User: The target is the MTTase N-terminal domain of Gluconacetobacter diazotrophicus tRNA-2-methylthio-N(6)-dimethylallyladenosine synthase: RGLHVITWGCQMNVYDSARMTDVLRPLGYHPVDTPDTADMVILNTCHIRDRAAEKVFSELGRLRLVKEARATEGQQTVLAVAGCVAQAEGKEILARAPFVDIVLGPQTYHRLPEMVARAAR

The starting minibinder is: DPDYRRYRVPLNFRGEKYEAPVYANISKKSAEETIRIIVALFRAYFDDEEFIEYIERRLRRRFKEALNQ

Folding the sequences together gives this model.
Amino acid sequence: RGLHVITWGCQMNVYDSARMTDVLRPLGYHPVDTPDTADMVILNTCHIRDRAAEKVFSELGRLRLVKEARATEGQQTVLAVAGCVAQAEGKEILARAPFVDIVLGPQTYHRLPEMVARAAR
Amino acid sequence: DPDYRRYRVPLNFRGEKYEAPVYANISKKSAEETIRIIVALFRAYFDDEEFIEYIERRLRRRFKEALNQ
């Protein structure tokens, strides 16, 4: 299976995208350099805070065309949106881009190390 | 496909309440793979295996309830 990760924004997102590649490898995903051959495409971005949200939806529209083209050939494509844009706008993303399969915003978990320390006591 | 649903998964882990902004389109056919992908993606952000197991249990419960309606 092919995995294509599109990373916009900060250095933290670059690190998170590398981690996504690593954690998806046991599921049979390997990196590919184009969405056209990918069985999963992830848009990892925080552009809501740094840039207009419309750039995100423009890119999602482009990815919709890829997903639709692959579907006419009997191929499935999982589209996911991750990063702080997903945290802030996850409901709007699915409303405007219903072809997106997964929206995951991790920001609510910044306190997890503190919570683990509490449970260990 | 009339079976695609959007699900938000509220979490309560070790007394801390979260809004886990996970939205997914699922069907009976795709639910297992979708859950595995979401759980794997949480591993990109968190190393706590107990938390990951909790997330998986919550997702499986939520998606099972949604698909049985």

Where does it sit?

Model: Its second strand pairs with the target backbone at Asp101, Val103 and Gly105, while its first helix covers a hydrophobic patch including target Met20, Ile102 and Leu104. All structures and binding outcomes here are computed, not measured.

User: Changes are always in the binder, and contact partners in the target. Each mutant is made from and compared with the best design so far, and only improvements are kept. Is binding tighter or looser with histidine in place of Tyr18, alanine of Val22, phenylalanine of Tyr23 and methionine of Tyr45?

Model: The originals touch Met115, Leu104, Leu94 and Met20, respectively. Predicted binding is far looser. The binder shifts, and its Ala22 and Phe23 only graze the target, suggesting disrupted strand pairing.

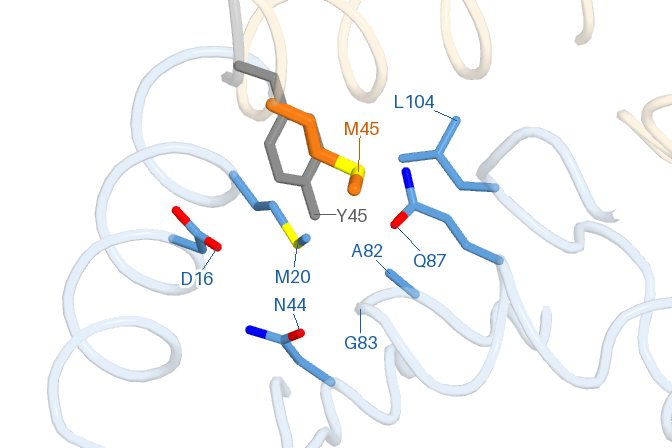
Methionine (orange) in place of Tyr45 (gray), with target Met20 and Leu104 (blue). In every panel, a dashed line is a polar contact in that particular model; only those that persist from model to model count as bonds in the text.

User: Is it stronger or weaker with glutamate in place of Pro2, isoleucine of Pro21 and asparagine of Ser30?

Model: Only Pro21, in the second strand, has steady partners, Gln87 and Gly105. Predicted strength is comparable. In a shifted pose, Ile21 meets Thr108 and His110, perhaps compensating.

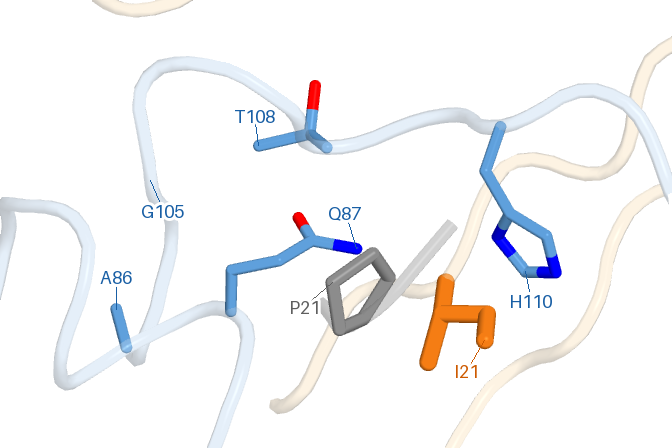
Isoleucine in place of Pro21, with target Gln87, Thr108 and His110.

User: How would you classify lysine in place of Leu11 and serine of Asp47?

Model: Neither original holds the target. The mutant is predicted neutral. The pose moves, but both positions remain free, which may explain the tolerance.

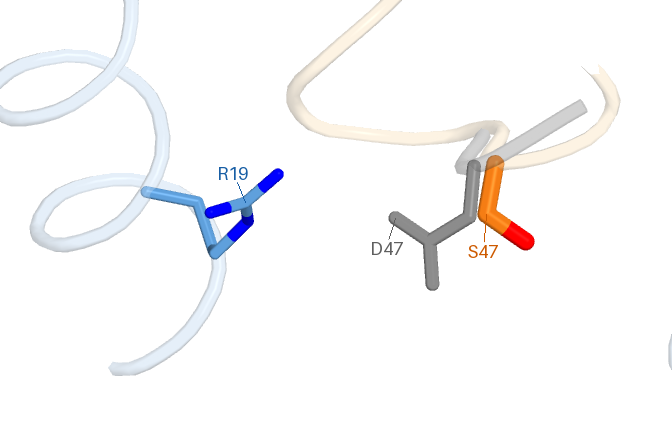
Serine in place of Asp47, with target Arg19.

User: Does it bind more or less avidly with proline in place of Arg8 and valine of Pro21?

Model: First-strand Arg8 has no steady partner; Pro21 pairs with Gly105. Far less avidly, by prediction. Val21 moves to Glu114 and binder Asn25 loses hydrogen bonds, suggesting a displaced strand.

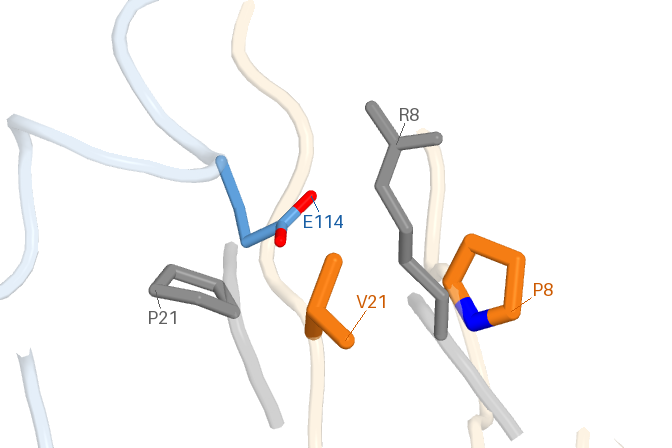
Valine in place of Pro21 and proline of Arg8, with target Glu114.

User: Tighter or looser with phenylalanine in place of Arg14, glutamine of Tyr23, and tyrosine of both Ala44 and Phe46?

Model: Arg14 grazes Met115, Tyr23 lies against Gly90 and Leu94, Ala44 against Arg19 and Met20, and Phe46 against Tyr109. Predicted binding is far looser. No reliable pose emerges; crowding at position 44 is one possibility.

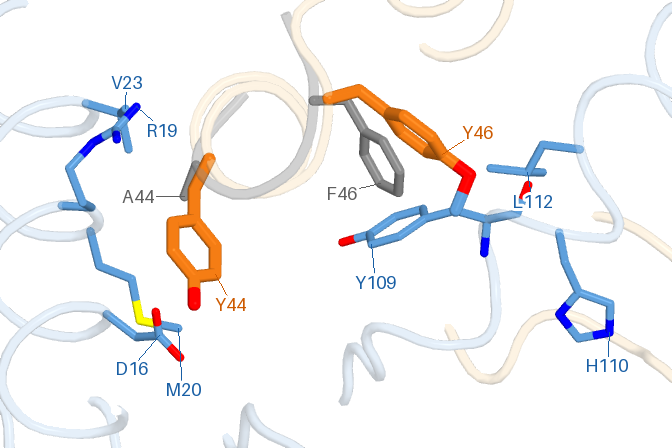
Tyrosines in place of Ala44 and Phe46, with target Met20 and Tyr109.

User: Stronger or weaker with leucine in place of Ile52 and glutamate of Tyr54?

Model: Both sit in the second helix without lasting contacts. Expected strength is comparable. Glu54 reaches Ala120 and Arg121, but losses elsewhere may offset that.

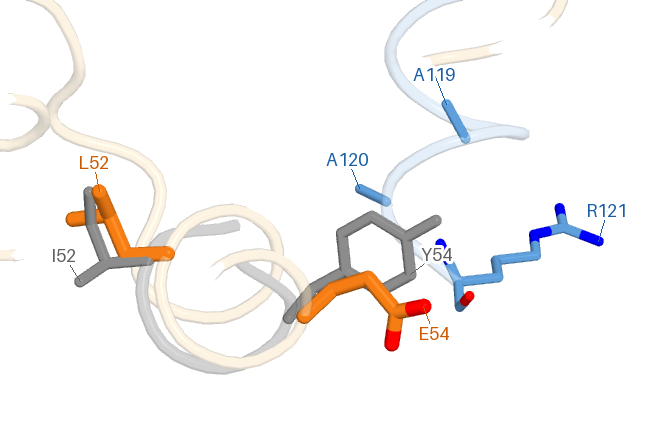
Glutamate in place of Tyr54 and leucine of Ile52, with target Ala120 and Arg121.

User: Classify histidine in place of Pro21, threonine of Tyr23, valine of Ala44 and leucine of Tyr45.

Model: The first two pair with Gly105 and Val103; the others cover Met20. The mutant is predicted to be strongly affinity-reducing. The binder has no convincing placement, perhaps because strand and helix are disturbed together.

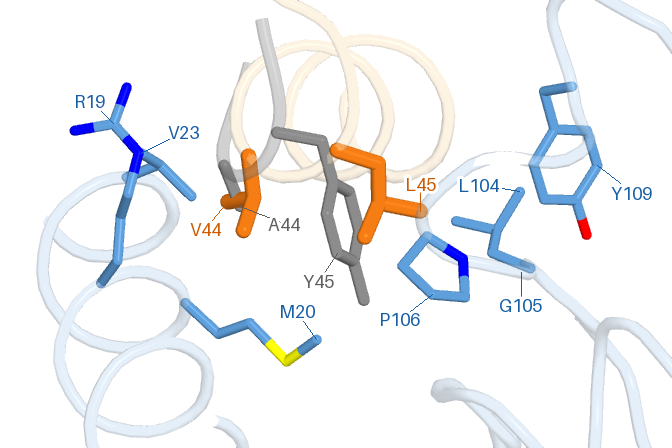
Leucine in place of Tyr45 and valine of Ala44, with target Met20 and Pro106.

User: More or less avid with tyrosine in place of Glu33 and valine of both Ala40 and Leu41?

Model: Along the first helix, Glu33 forms a salt bridge with Arg1, Ala40 touches Val23, and Leu41 meets Met20, Leu24 and Leu104. Modelled binding is far less avid. The pose is uncertain; valine suits helices poorly and may lack leucine's reach.

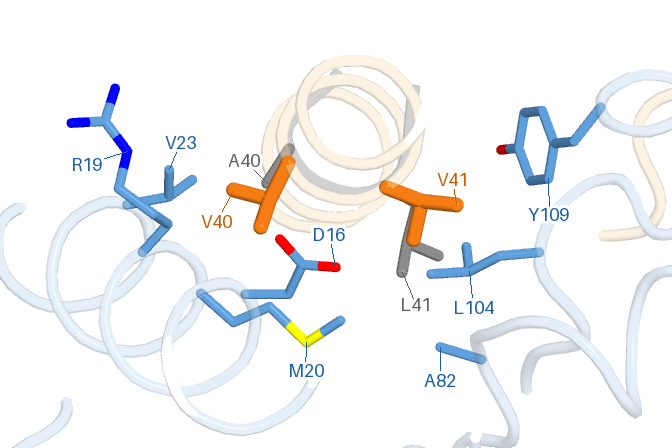
Valines in place of Leu41 and Ala40, with target Met20, Val23 and Leu104.

User: Tighter or looser with histidine in place of Tyr18, valine of Pro21, phenylalanine of Tyr23 and methionine of Tyr45?

Model: The originals contact Met115, Gln87, Leu94 and Met20, respectively. Far looser is the prediction. Without a dependable pose, contacts cannot explain it.

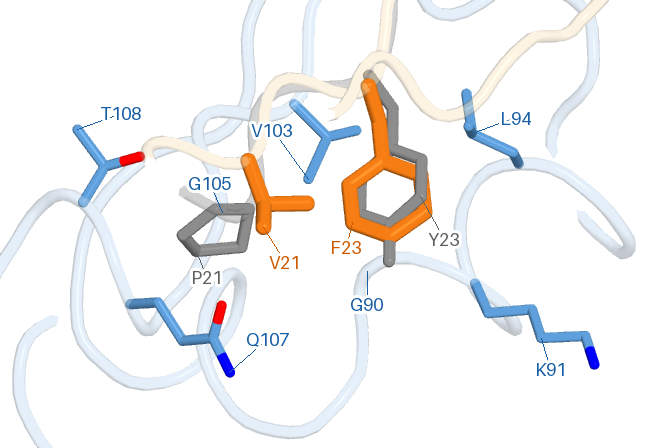
Phenylalanine in place of Tyr23 and valine of Pro21, with target Leu94 and Gly105.

User: Stronger or weaker with glutamate in place of Asp3, isoleucine of Leu11, arginine of Lys29 and lysine of Glu33?

Model: Only Glu33 has steady partners, Arg1 and Tyr29. Predicted strength is comparable. Ile11 reaches Tyr109 and Lys33 merely brushes the target, so the salt bridge seems dispensable.

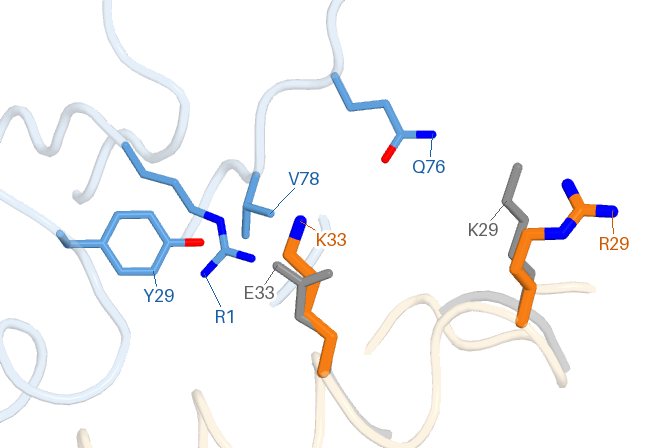
Lysine in place of Glu33 and arginine of Lys29, with target Arg1 and Tyr29.

User: Classify leucine in place of Arg14, phenylalanine of Ala40, isoleucine of Leu41 and glutamate of Tyr45.

Model: Arg14 skims Met115, Ala40 touches Val23, and Leu41 and Tyr45 cover Met20. Predicted affinity falls sharply. No pose is trustworthy, though glutamate plausibly suits neither the hydrophobic patch nor target Asp16.

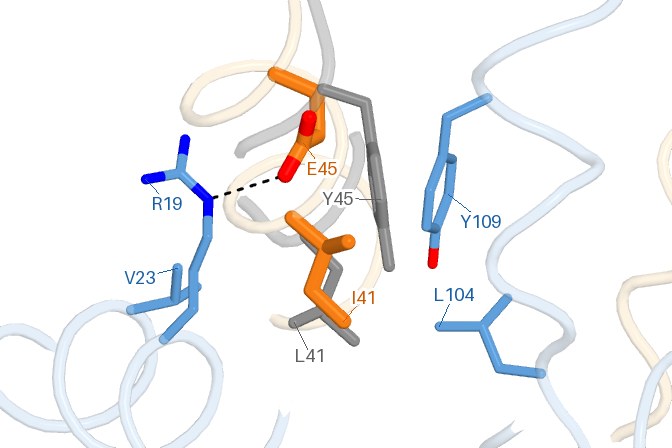
Glutamate in place of Tyr45 and isoleucine of Leu41, with target Val23 and Leu104.

User: More or less avid with valine in place of Pro21 and lysine of Glu33?

Model: Pro21 pairs with Gly105, and Glu33 forms a salt bridge with Arg1. Less avid, by prediction, so the starting design remains the best so far. Val21 pairs instead with Leu112 and Glu114, and binder Tyr23 loses its bond to Val103, suggesting strand slippage. Lys33 may also repel Arg1 in this pose.

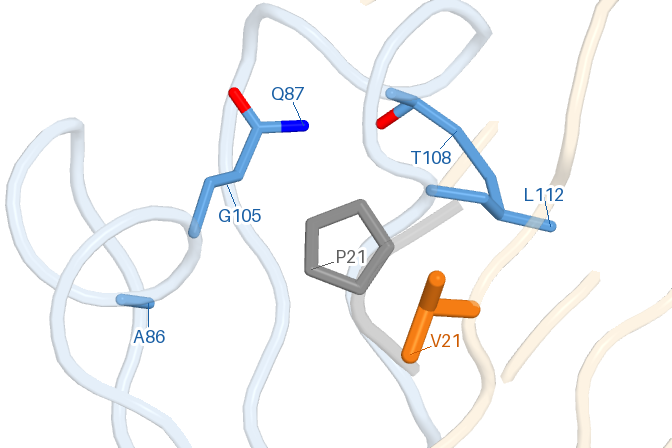
Valine in place of Pro21, with target Gly105 and Leu112.

User: Tighter or looser with glycine in place of Ala20, glutamate of Arg36 and phenylalanine of Tyr45?

Model: Ala20 grazes Thr108, Arg36 grazes Leu27, and Tyr45 rests on Asp16, Met20 and Pro106. Predicted binding is far looser. Phe45 still packs well, but the pose shifts and strand contacts are lost. Glycine's flexibility or the missing hydroxyl could be responsible.

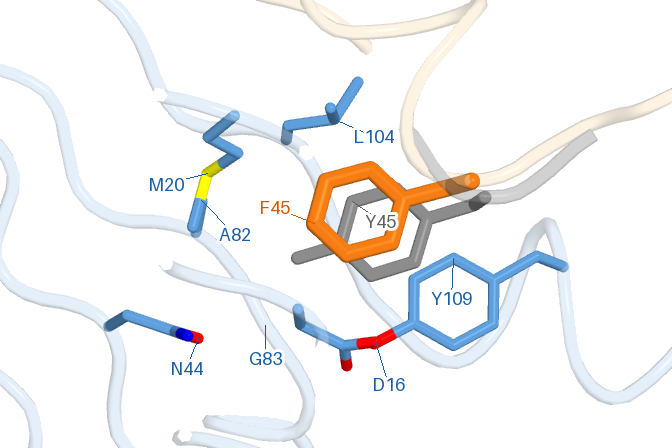
Phenylalanine in place of Tyr45, with target Asp16, Met20 and Gly83.

User: Stronger or weaker with phenylalanine in place of Ala20, isoleucine of Pro21 and tyrosine of Ala24?

Model: The alanines skim Thr108 and Asp101, respectively, while Pro21 pairs with Gly105. Weaker, as modelled. Phe20 meets Tyr109 and Ile21 moves to Pro113 and Val116; the added bulk may push the strand out of register.

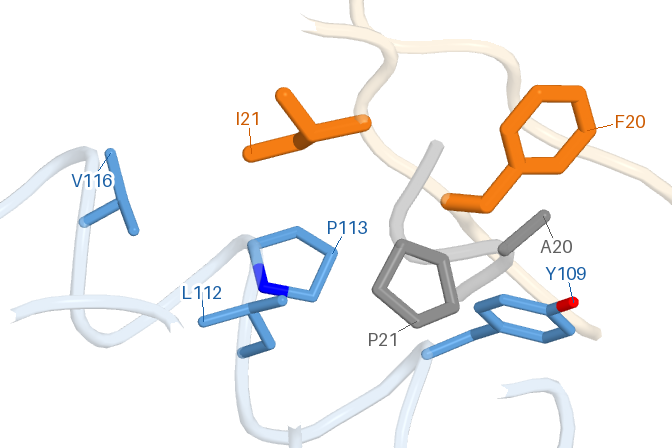
Isoleucine in place of Pro21 and phenylalanine of Ala20, with target Tyr109 and Pro113.

User: Classify proline in place of Arg8, isoleucine of Leu11, valine of Pro21 and glutamate of Arg58.

Model: Only Pro21 engages the target, at Gln87 and Gly105. This mutant is predicted to enhance affinity and becomes the best design so far. Val21 keeps both partners in a shifted pose, and binder Glu19 extends the pairing to Gln107. Pro8 and Val21 fare badly as a pair, so Ile11, Glu58 or both seem to help, though neither has a steady contact.

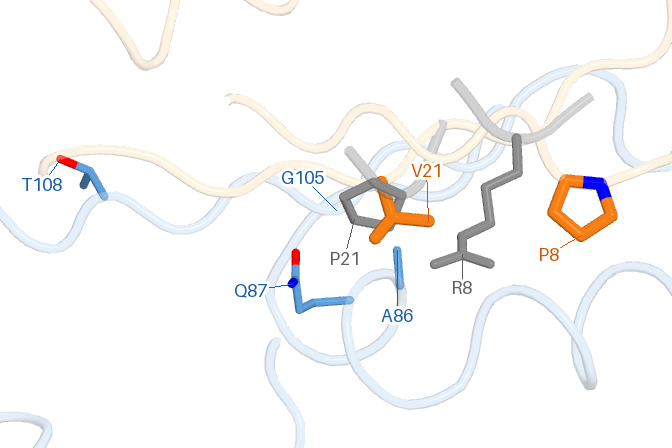
Valine in place of Pro21 and proline of Arg8, with target Gln87 and Gly105.

User: From that design, more or less avid with serine in place of Gly15, histidine of Tyr18 and valine of Ile35?

Model: Only Tyr18, in a loop, has a partner, Thr108. Predicted binding is more avid, and all three changes are kept. None makes steady contact, but binder Val21 gains Ala86 and Ile38 gains Leu104, suggesting an indirect benefit.

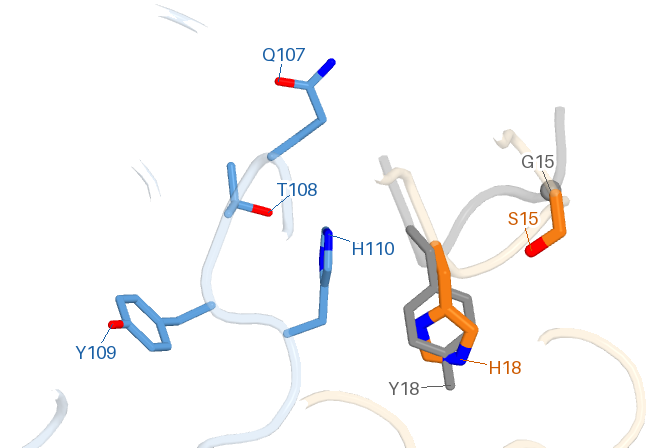
Histidine in place of Tyr18 and serine of Gly15, with target Thr108.

User: Tighter or looser with phenylalanine in place of Ala40 and serine of Phe42?

Model: Ala40 faces Val23; Phe42 covers Leu104 and Gly105. Expected binding is far looser. The placement is unreliable, but crowding at 40 and lost hydrophobic cover at 42 are both plausible.

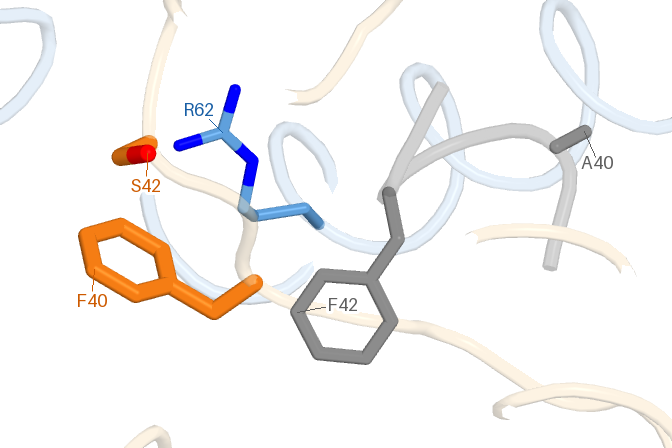
Phenylalanine in place of Ala40 and serine of Phe42, with target Arg62.

User: Stronger or weaker with arginine in place of Lys29 and lysine of Glu33?

Model: Lys29 is free, while Glu33 bridges to Arg1. Stronger, by prediction, and both changes are kept. Arg29 stays free and Lys33 only brushes Gln76 and Val78, so contacts do not explain the gain.

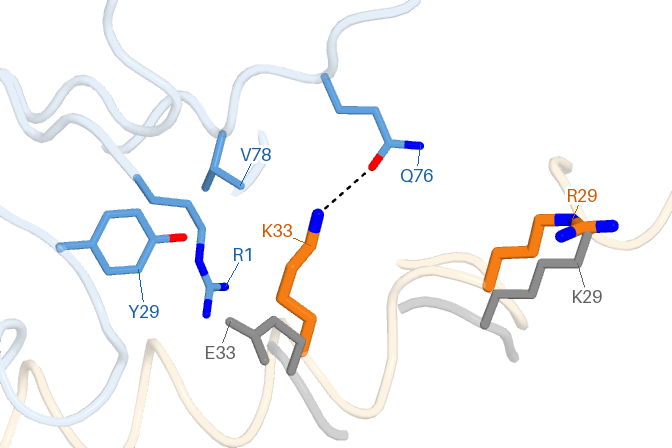
Lysine in place of Glu33 and arginine of Lys29, with target Arg1, Gln76 and Val78.

User: Which design is best overall?

Model: This one, predicted to bind far better than the start: DPDYRRYPVPINFRSEKHEAVVYANISKRSAEKTVRIIVALFRAYFDDEEFIEYIERELRRRFKEALNQ

It carries Pro8, Ile11, Ser15, His18, Val21, Arg29, Lys33, Val35 and Glu58.

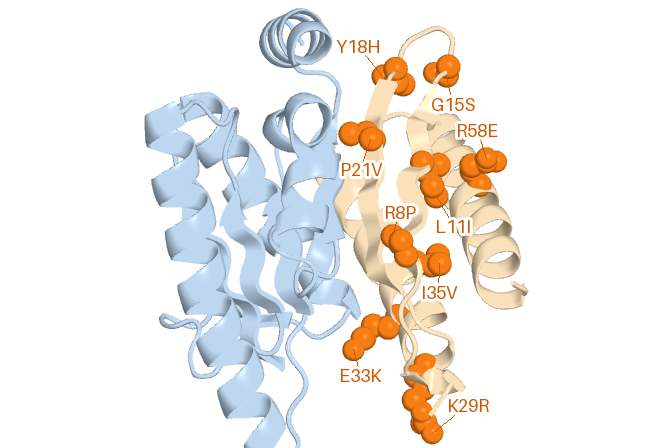
The final complex, with the target pale blue, the binder pale orange and changed side chains as orange spheres.

User: What does this target want from a binder?

Model: The predictions favor a strand whose Glu19, Val21, Tyr23 and Asn25 pair with target Gln107, Gly105, Val103 and Asp101, with the tyrosine ring against Leu94. Valine at 21 suits only some backgrounds. They also favor a helix laying hydrophobic Ile37, Ile38, Leu41 and Phe42 over the target's Met20, Ile102 and Leu104 patch, with small residues at 40 and 44, and Tyr45 hydrogen-bonding to the backbone of target Gly83.

They disfavor displacing the strand, enlarging binder Ala40 or Ala44, and replacing its Tyr23, Leu41, Phe42 or Tyr45. Those changes always come with others, so each position's role remains an inference.